# Nanobody variants against a bacterial HicB family antitoxin

The starting design was a 124-residue nanobody (VHH) that sat against a strand and a neighbouring helix of its target, a HicB family antitoxin from a bacterial toxin-antitoxin system. All structures and binding effects here were computed, and none was measured.

Target sequence: MKNYFEYKGYIGTVEFSAEDKIFFGKIQGINDLVTFEGSSVDELEKSFQESVLDYLDTCVSLNKAPEKVFKGSFNVRISKELHQKTALLAFKKGLNLNDIVKEALNYIVKHEEVLG

Starting design: QVQLVESGGGLVQAGGSLRLSCAASGFTESIKGMAWFRRAPGKEREFVAAILWRSGRTFYTDSVKGRFTISRDHAKNTVSLQMNSLRPEDTAVYYCAATDILSRRRSEEEYDYWGQGTRVTVSA

Predicted complex (target, then binder):
């Protein structure tokens, strides 16, 4: 069950304003602020897709490379204990820390039930 | 800072036409969209039309579709609102607005810069 839209590699958030009685959202994971709205879920999705196209057109007009939502790297903060255990496991297995993290992430993605 | 100056308001008979203009000056390179809002006597300010600065895509409130046309001129940093088939209920102060975000929303909150307004009166 998803509470977001995907289109051309971009993520669109879904929110509801009870005050304005409108659905709205933004493109998530980029520095530029791109917003959209719709009076129904179908209109919101259409508005999101058009917002992605408008963003890409704007980037072309400005001779700017579009930002990528998924760059393949990110920062994570973990406990000192988990950090040490993970690093020692990497050493024991002849791997680096990054290798252990990648394997763990792949496992979780394939086994979503672990998250609940 | 962006300054917006509206012009073209006035008195017109129902069925008539007016063209509003809004000139942007100052730090205008950041503008990503411009819009017209209006406030009728005794009512809250409402969205009328918007145009995305680069793509040229337009959005209209339902009551003005087919009668009003928003357009932009990059060279002059202006946005215009051609208002045809005017009705008495179109009587309002019309405000030009600009935003530096790429917005397809019709909320006043999306717009950071506002003009002083120009009055349009449509007589029966």
């Amino acid at each position: 069950m998803k509470n977001y839209f995907e289109y051309k590699g971009y993520i669109g958030t879904v929110e509801f304003s009870a005050e304005d009685k409108i659905f709205f959202g933004k493109i998530q994971g980029i520095n530029d602020l791109v917003t959209f709205e719709g009076s129904s879920v179908d209109e919101l999705e259409k508005s999101f897709q058009e917002s992605v196209l408008d963003y890409l057109d704007t980037c072309v007009s400005l001779n700017k490379a579009p930002e990528k939502v998924f760059k393949g790297s990110f920062n994570v903060r973990i406990s000192k204990e988990l950090h040490q255990k993970t690093a020692l496991l990497a050493f024991k297995k002849g791997l680096n820390l990054n290798d252990i993290v990648k394997e763990a992430l792949n496992y979780i993605v394939k086994h979503e039930e672990v998250l609940g | 800072q962006v300054q917006l100056v509206e012009s073209g308001g006035g008195l017109v008979q129902a069925g008539g036409s007016l063209r509003l203009s809004c000139a942007a000056s100052g730090f205008t390179e950041s503008i990503k969209g411009m819009a017209w809002f209006r406030r009728a006597p005794g009512k809250e300010r409402e969205f009328v039309a918007a145009i995305l600065w680069r793509s040229g895509r337009t959005f209209y409130t339902d009551s003005v579709k087919g009668r009003f046309t928003i357009s932009r001129d990059h060279a002059k940093n202006t946005v215009s609102l051609q208002m045809n088939s005017l009705r008495p209920e179109d009587t309002a102060v019309y405000y030009c607005a600009a935003t530096d975000i790429l917005s397809r929303r019709r909320s006043e909150e999306e717009y950071d810069y506002w003009g002083q307004g120009t009055r349009v009166t449509v007589s029966a």

Residues were numbered sequentially along each chain, without an antibody numbering scheme. The binder's CDR3 loop ran beside the target strand, with backbone hydrogen bonds from L102 to target L33 and T35, and from R104 to target T35. CDR2 faced the helix, where binder R57 formed salt bridges with target E50 and D54. Each candidate was built from the best design so far, the incumbent, and compared with it.

## The strand pairing and the nearby helix

The first candidate swapped I to M at position 101. As long as this swap was included, the binder was predicted to fall far short of the incumbent. I101 had rested against target L33, but the variant could not be placed reliably on the target. A flexible, unbranched methionine may have supported the loop less well.

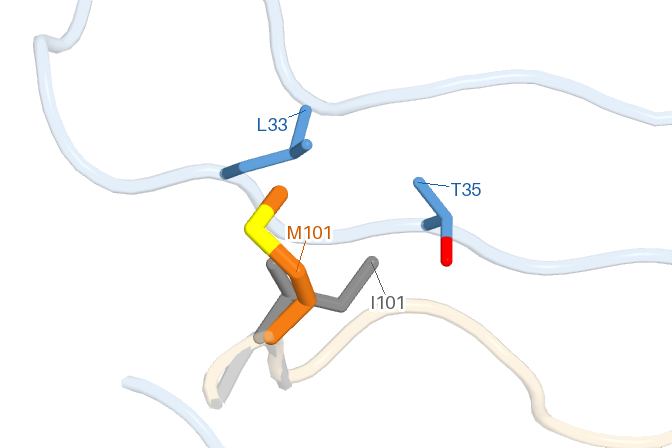
I to M at position 101, laid onto the earlier pose, with the old side chain gray, the new one orange and target L33 and T35 blue. These views use one predicted model apiece and draw its polar contacts as dashes; the description keeps to bonds found in a majority of the models.

With L to D at position 52, predicted binding greatly underperformed the incumbent's. L52 had lain against target D54, and no dependable pose emerged for the variant. The swap would have brought two carboxylates together, making repulsion a likely cause.

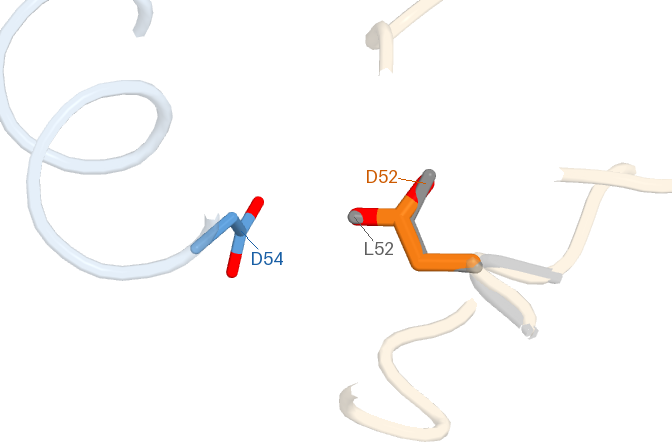
L to D at position 52, overlaid on the earlier pose beside target D54.

Computed affinity after S to W at position 103 stood far below that of the incumbent. The serine had hydrogen-bonded to target T35, whereas the variant's position on the target was uncertain. Tryptophan lacks the hydroxyl and was probably too bulky for a spot between two residues paired with the target backbone.

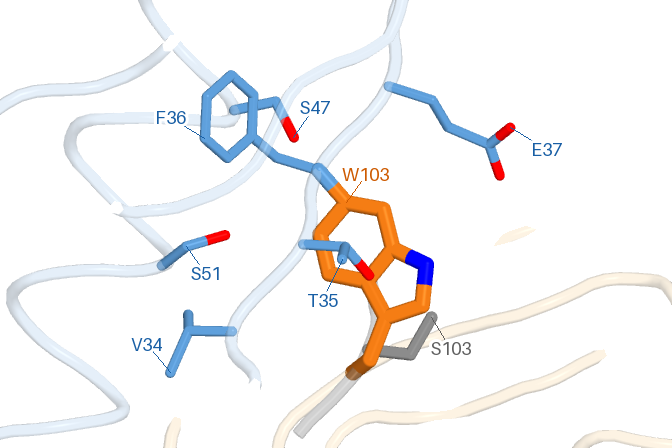
S to W at position 103, with target V34, T35, F36 and E37.

The next candidate combined S to N at position 103 with R to L at position 105, and was predicted to perform worse against the target than the incumbent. S103 had bonded to target T35, while R105 had stretched across target F24, T35, F36 and E37 and formed a salt bridge with E37. Leucine could not supply that charge, but without a reliable pose or separate swaps, the loss could not be assigned to either position.

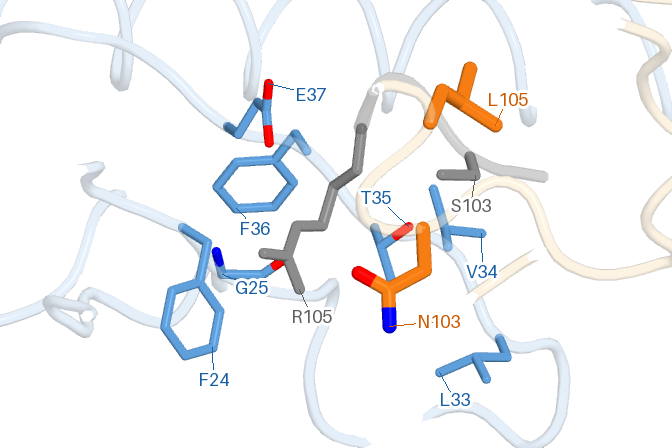
S to N at position 103 and R to L at position 105, laid onto the earlier pose near target F24, T35, F36 and E37.

With the incumbent as the baseline, R to K at position 105 sharply lowered predicted affinity. Lysine kept the positive charge, yet no convincing bound arrangement was found. This suggested that arginine's reach and flat guanidinium group mattered for covering target F24 and F36 while pairing with E37.

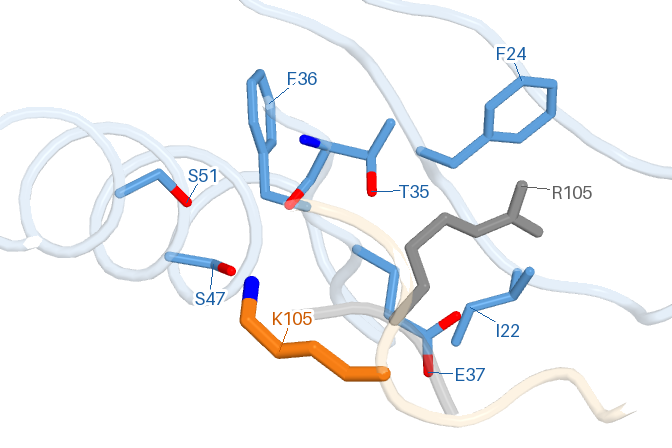
R to K at position 105, overlaid on the earlier pose with target F24, T35, F36 and E37.

When it carried L to D at position 102, the binder was expected to underperform the incumbent. Besides making backbone bonds, L102 had nestled against target V34, D54 and Y55. The variant's contacts were unresolved, but a carboxylate probably suited this partly hydrophobic, partly acidic patch poorly. The starting design remained the incumbent.

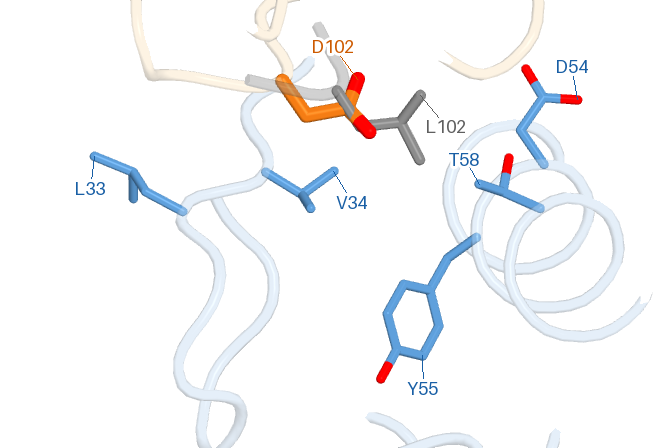
L to D at position 102, with target L33, V34, D54, Y55 and T58.

## The helix end and the CDR3 flank

A candidate with E to D at position 29 and R to Y at position 54 outperformed the incumbent in predicted binding. Binder position 29, in CDR1, had no lasting target contact before or after. Binder R54 had touched target S61 and L62; Y54 kept both and added target T58, which binder K32 now also reached. The ring plausibly covered this end of the helix better, although this candidate alone could not separate the swaps. Both were carried forward.

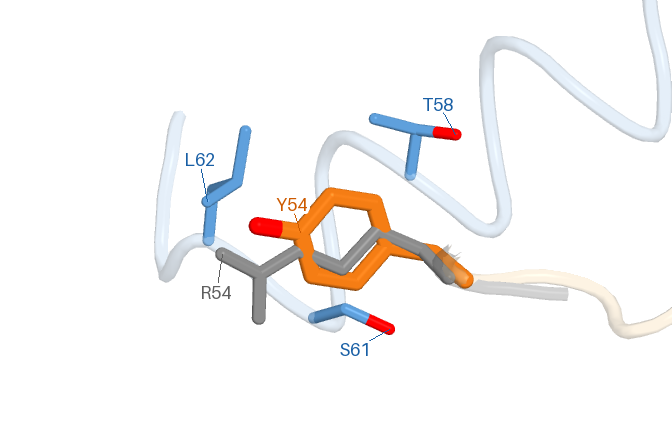
R to Y at position 54, with target T58, S61 and L62.

Modelled affinity after E to V at position 110 stood above that of the incumbent. E110 had hydrogen-bonded to target T35, and valine made no persistent contact, so the local contacts did not explain the gain. In CDR2, however, binder S55 now met target D54 and D57, and binder R57 met target L53, suggesting a shift in how the nanobody sat. This candidate became the incumbent.

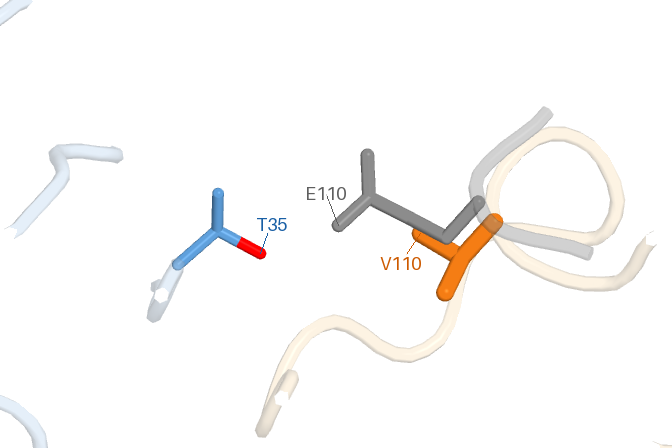
E to V at position 110, with target T35.

Against the target, the candidate with R to I at position 106 was predicted to perform far worse than the incumbent. R106 had leaned on target E37, which isoleucine only grazed. Binder S55 lost its hold on target D54 and D57, and binder E109 came near the similarly charged target D20. A long, positive side chain may have helped orient the binder on this acidic surface.

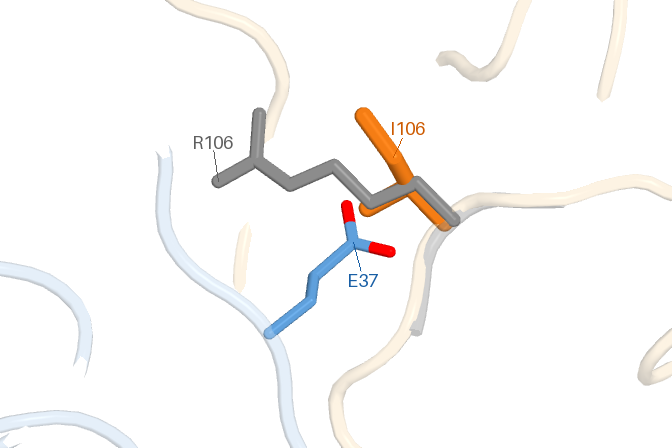
R to I at position 106, with target E37.

Relative to the incumbent, R to K at position 104 together with R to E at position 106 greatly lowered computed affinity. K104 kept the backbone bond to target T35 but lost the arginine's packing against target F36 and E50 and its salt bridge with target D54. E106 put a negative charge beside target E37, and binder R57 lost its salt bridge with target D57. Repulsion was a plausible contributor, though either swap could have been responsible.

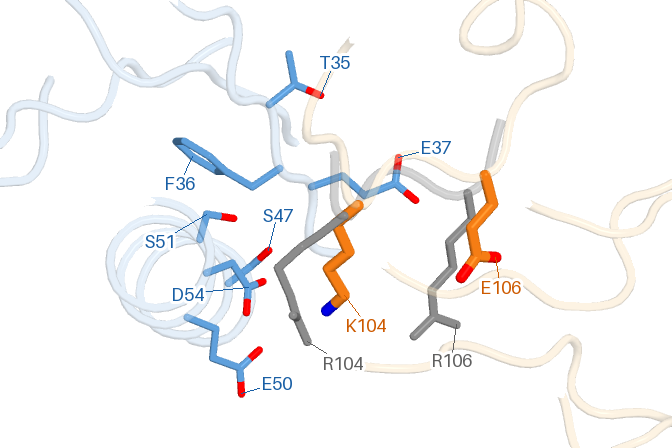
R to K at position 104 and R to E at position 106, with target T35, F36, E37, E50 and D54.

With Y to R at position 54 included, the binder was predicted to trail the incumbent by a wide margin. The restored arginine touched target T58 and L62 and hydrogen-bonded to the backbone of target S61. However, binder K32 left target T58, and binder S55 lost its hydrogen bond and packing with target D54. This single reversal showed that tyrosine mattered in its own right, perhaps by holding neighbouring binder residues against the helix.

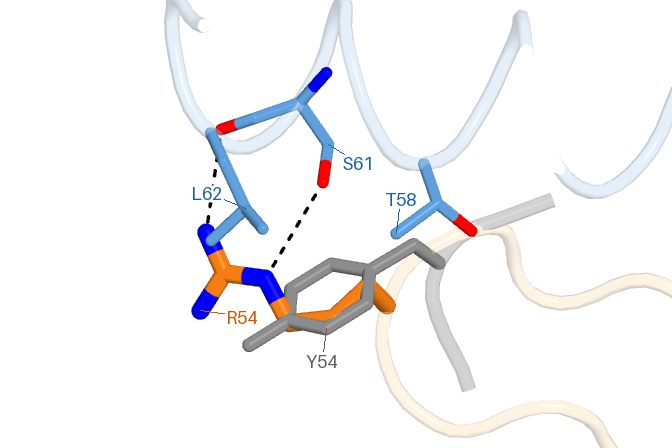
Y to R at position 54, with target T58, S61 and L62.

## Side chains along the strand

Predicted binding with R to F at position 105 fell far behind the incumbent's. The arginine had spanned target F24, T35, F36 and E37, whereas the variant had no trustworthy pose. Phenylalanine offered a flat surface but could not form the salt bridge to E37. Taken with the lysine result, this suggested that the site needed arginine's shape and charge together.

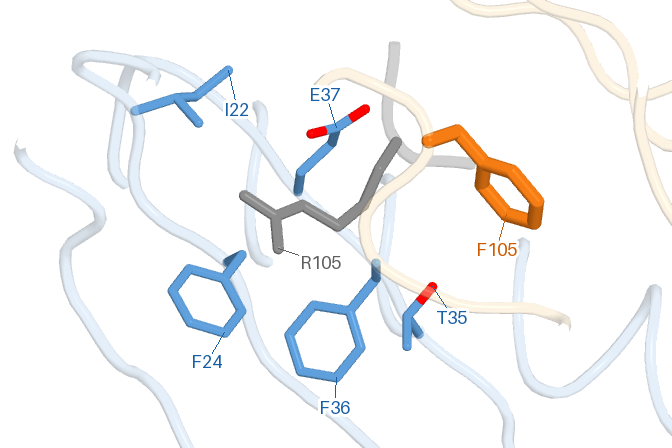
R to F at position 105, with target F24, T35, F36 and E37.

Expected affinity after I to L at position 101 and S to T at position 103 stood about level with that of the incumbent. Threonine, another small hydroxyl residue, preserved the hydrogen bond to target T35. L101 did not keep isoleucine's contact with target L33, binder L102 lost its backbone bond there, and binder K32 left target T58. A new backbone hydrogen bond from binder R106 to target E37 may have compensated. Neither swap was kept.

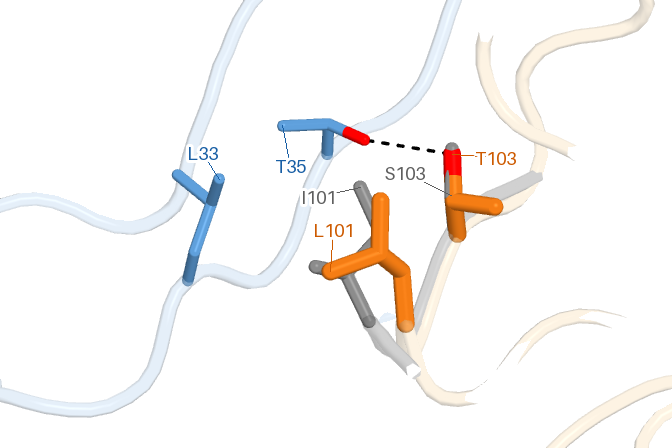
I to L at position 101 and S to T at position 103, with target L33 and T35.

## The acidic face of the helix

The candidate with R to K at position 57 and R to Q at position 106 performed worse than the incumbent in the predictions. Binder R57 had lain against target L53 and formed salt bridges with target D54 and D57, but lysine scarcely reached D54. Q106 made a backbone hydrogen bond to target E37 in place of the arginine's packing, and binder S55 lost its helix contacts. Weaker charge pairing was a reasonable explanation, with each swap's share unknown.

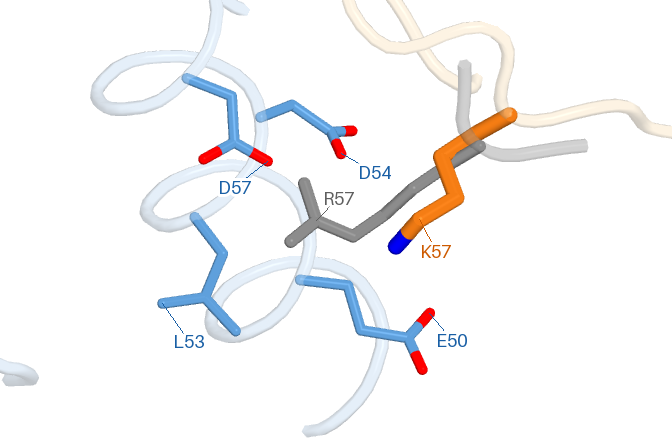
R to K at position 57, with target E50, L53, D54 and D57.

On its own, R to K at position 104 kept predicted affinity near the incumbent's baseline. Lysine retained the backbone bond to target T35 and the contact with F36, and formed its salt bridge with target E50 instead of D54. Binder R57 also shifted, from target L53 and D57 toward E50. The helix apparently offered alternative partners for a positive charge. The swap was not kept, but it implicated E106, alone or in combination, in the earlier double swap's large loss.

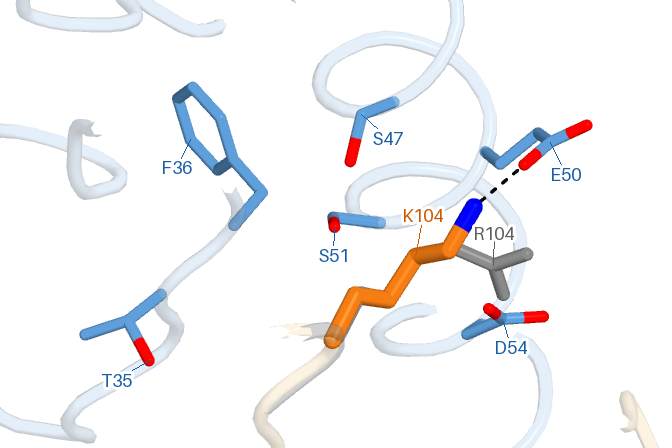
R to K at position 104, with target T35, F36, E50 and D54.

As long as L to I at position 52 was included, the binder was predicted to outbind the incumbent. Both side chains rested on target D54. Elsewhere, binder L102 moved from target D54 to T58, and binder R106 gained a backbone hydrogen bond to target E37. Branching closer to the backbone may have adjusted the fit of the loops while keeping this position uncharged. The swap was retained.

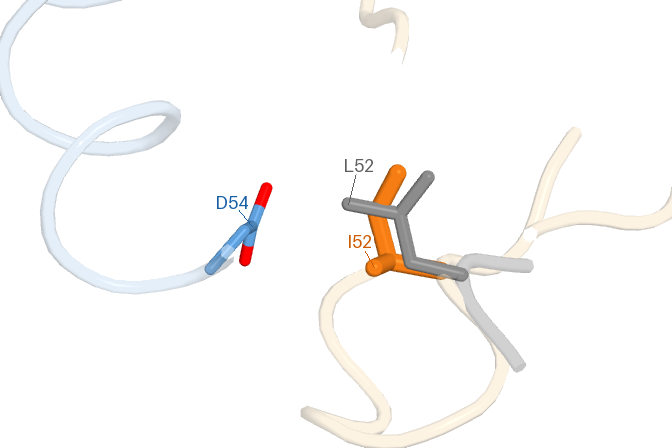
L to I at position 52, with target D54.

## The whole interface

That candidate was the best overall, with predicted binding far better than the starting design's. It carried E to D at position 29, L to I at position 52, R to Y at position 54 and E to V at position 110.

Final design: QVQLVESGGGLVQAGGSLRLSCAASGFTDSIKGMAWFRRAPGKEREFVAAIIWYSGRTFYTDSVKGRFTISRDHAKNTVSLQMNSLRPEDTAVYYCAATDILSRRRSEEVYDYWGQGTRVTVSA

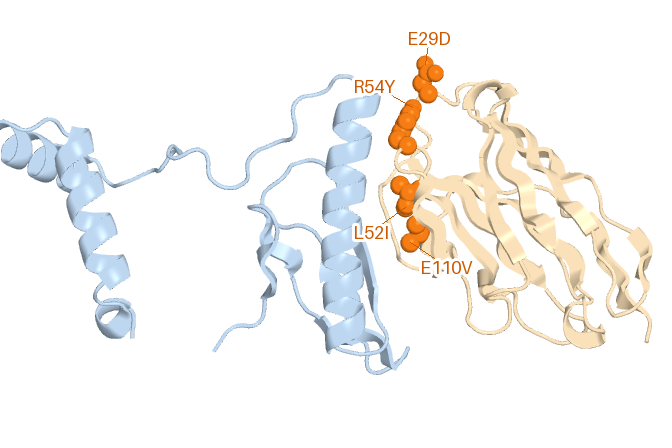
The final complex, with the target pale blue, the binder pale orange and the side chains that differ from the start as orange spheres.

Along the target strand, the predictions favored backbone pairing through binder positions 102 and 104. The preferred CDR3 had a branched hydrophobic residue at 101, leucine at 102 and a small hydroxyl residue at 103. Either arginine or lysine served at 104, while arginine was favored at 105 and 106, beside target E37.

Along the helix, they favored isoleucine at binder position 52, tyrosine at 54 and, less certainly, arginine at 57. Valine was preferred to glutamate at 110 despite making no steady contact, and the effect of binder D29 was never isolated. The predictions argued against methionine at 101, a bulky ring at 103, every tested replacement for R105, isoleucine at 106, and acidic side chains at binder positions 52, 102 or 106, where they would face the target's own carboxylates.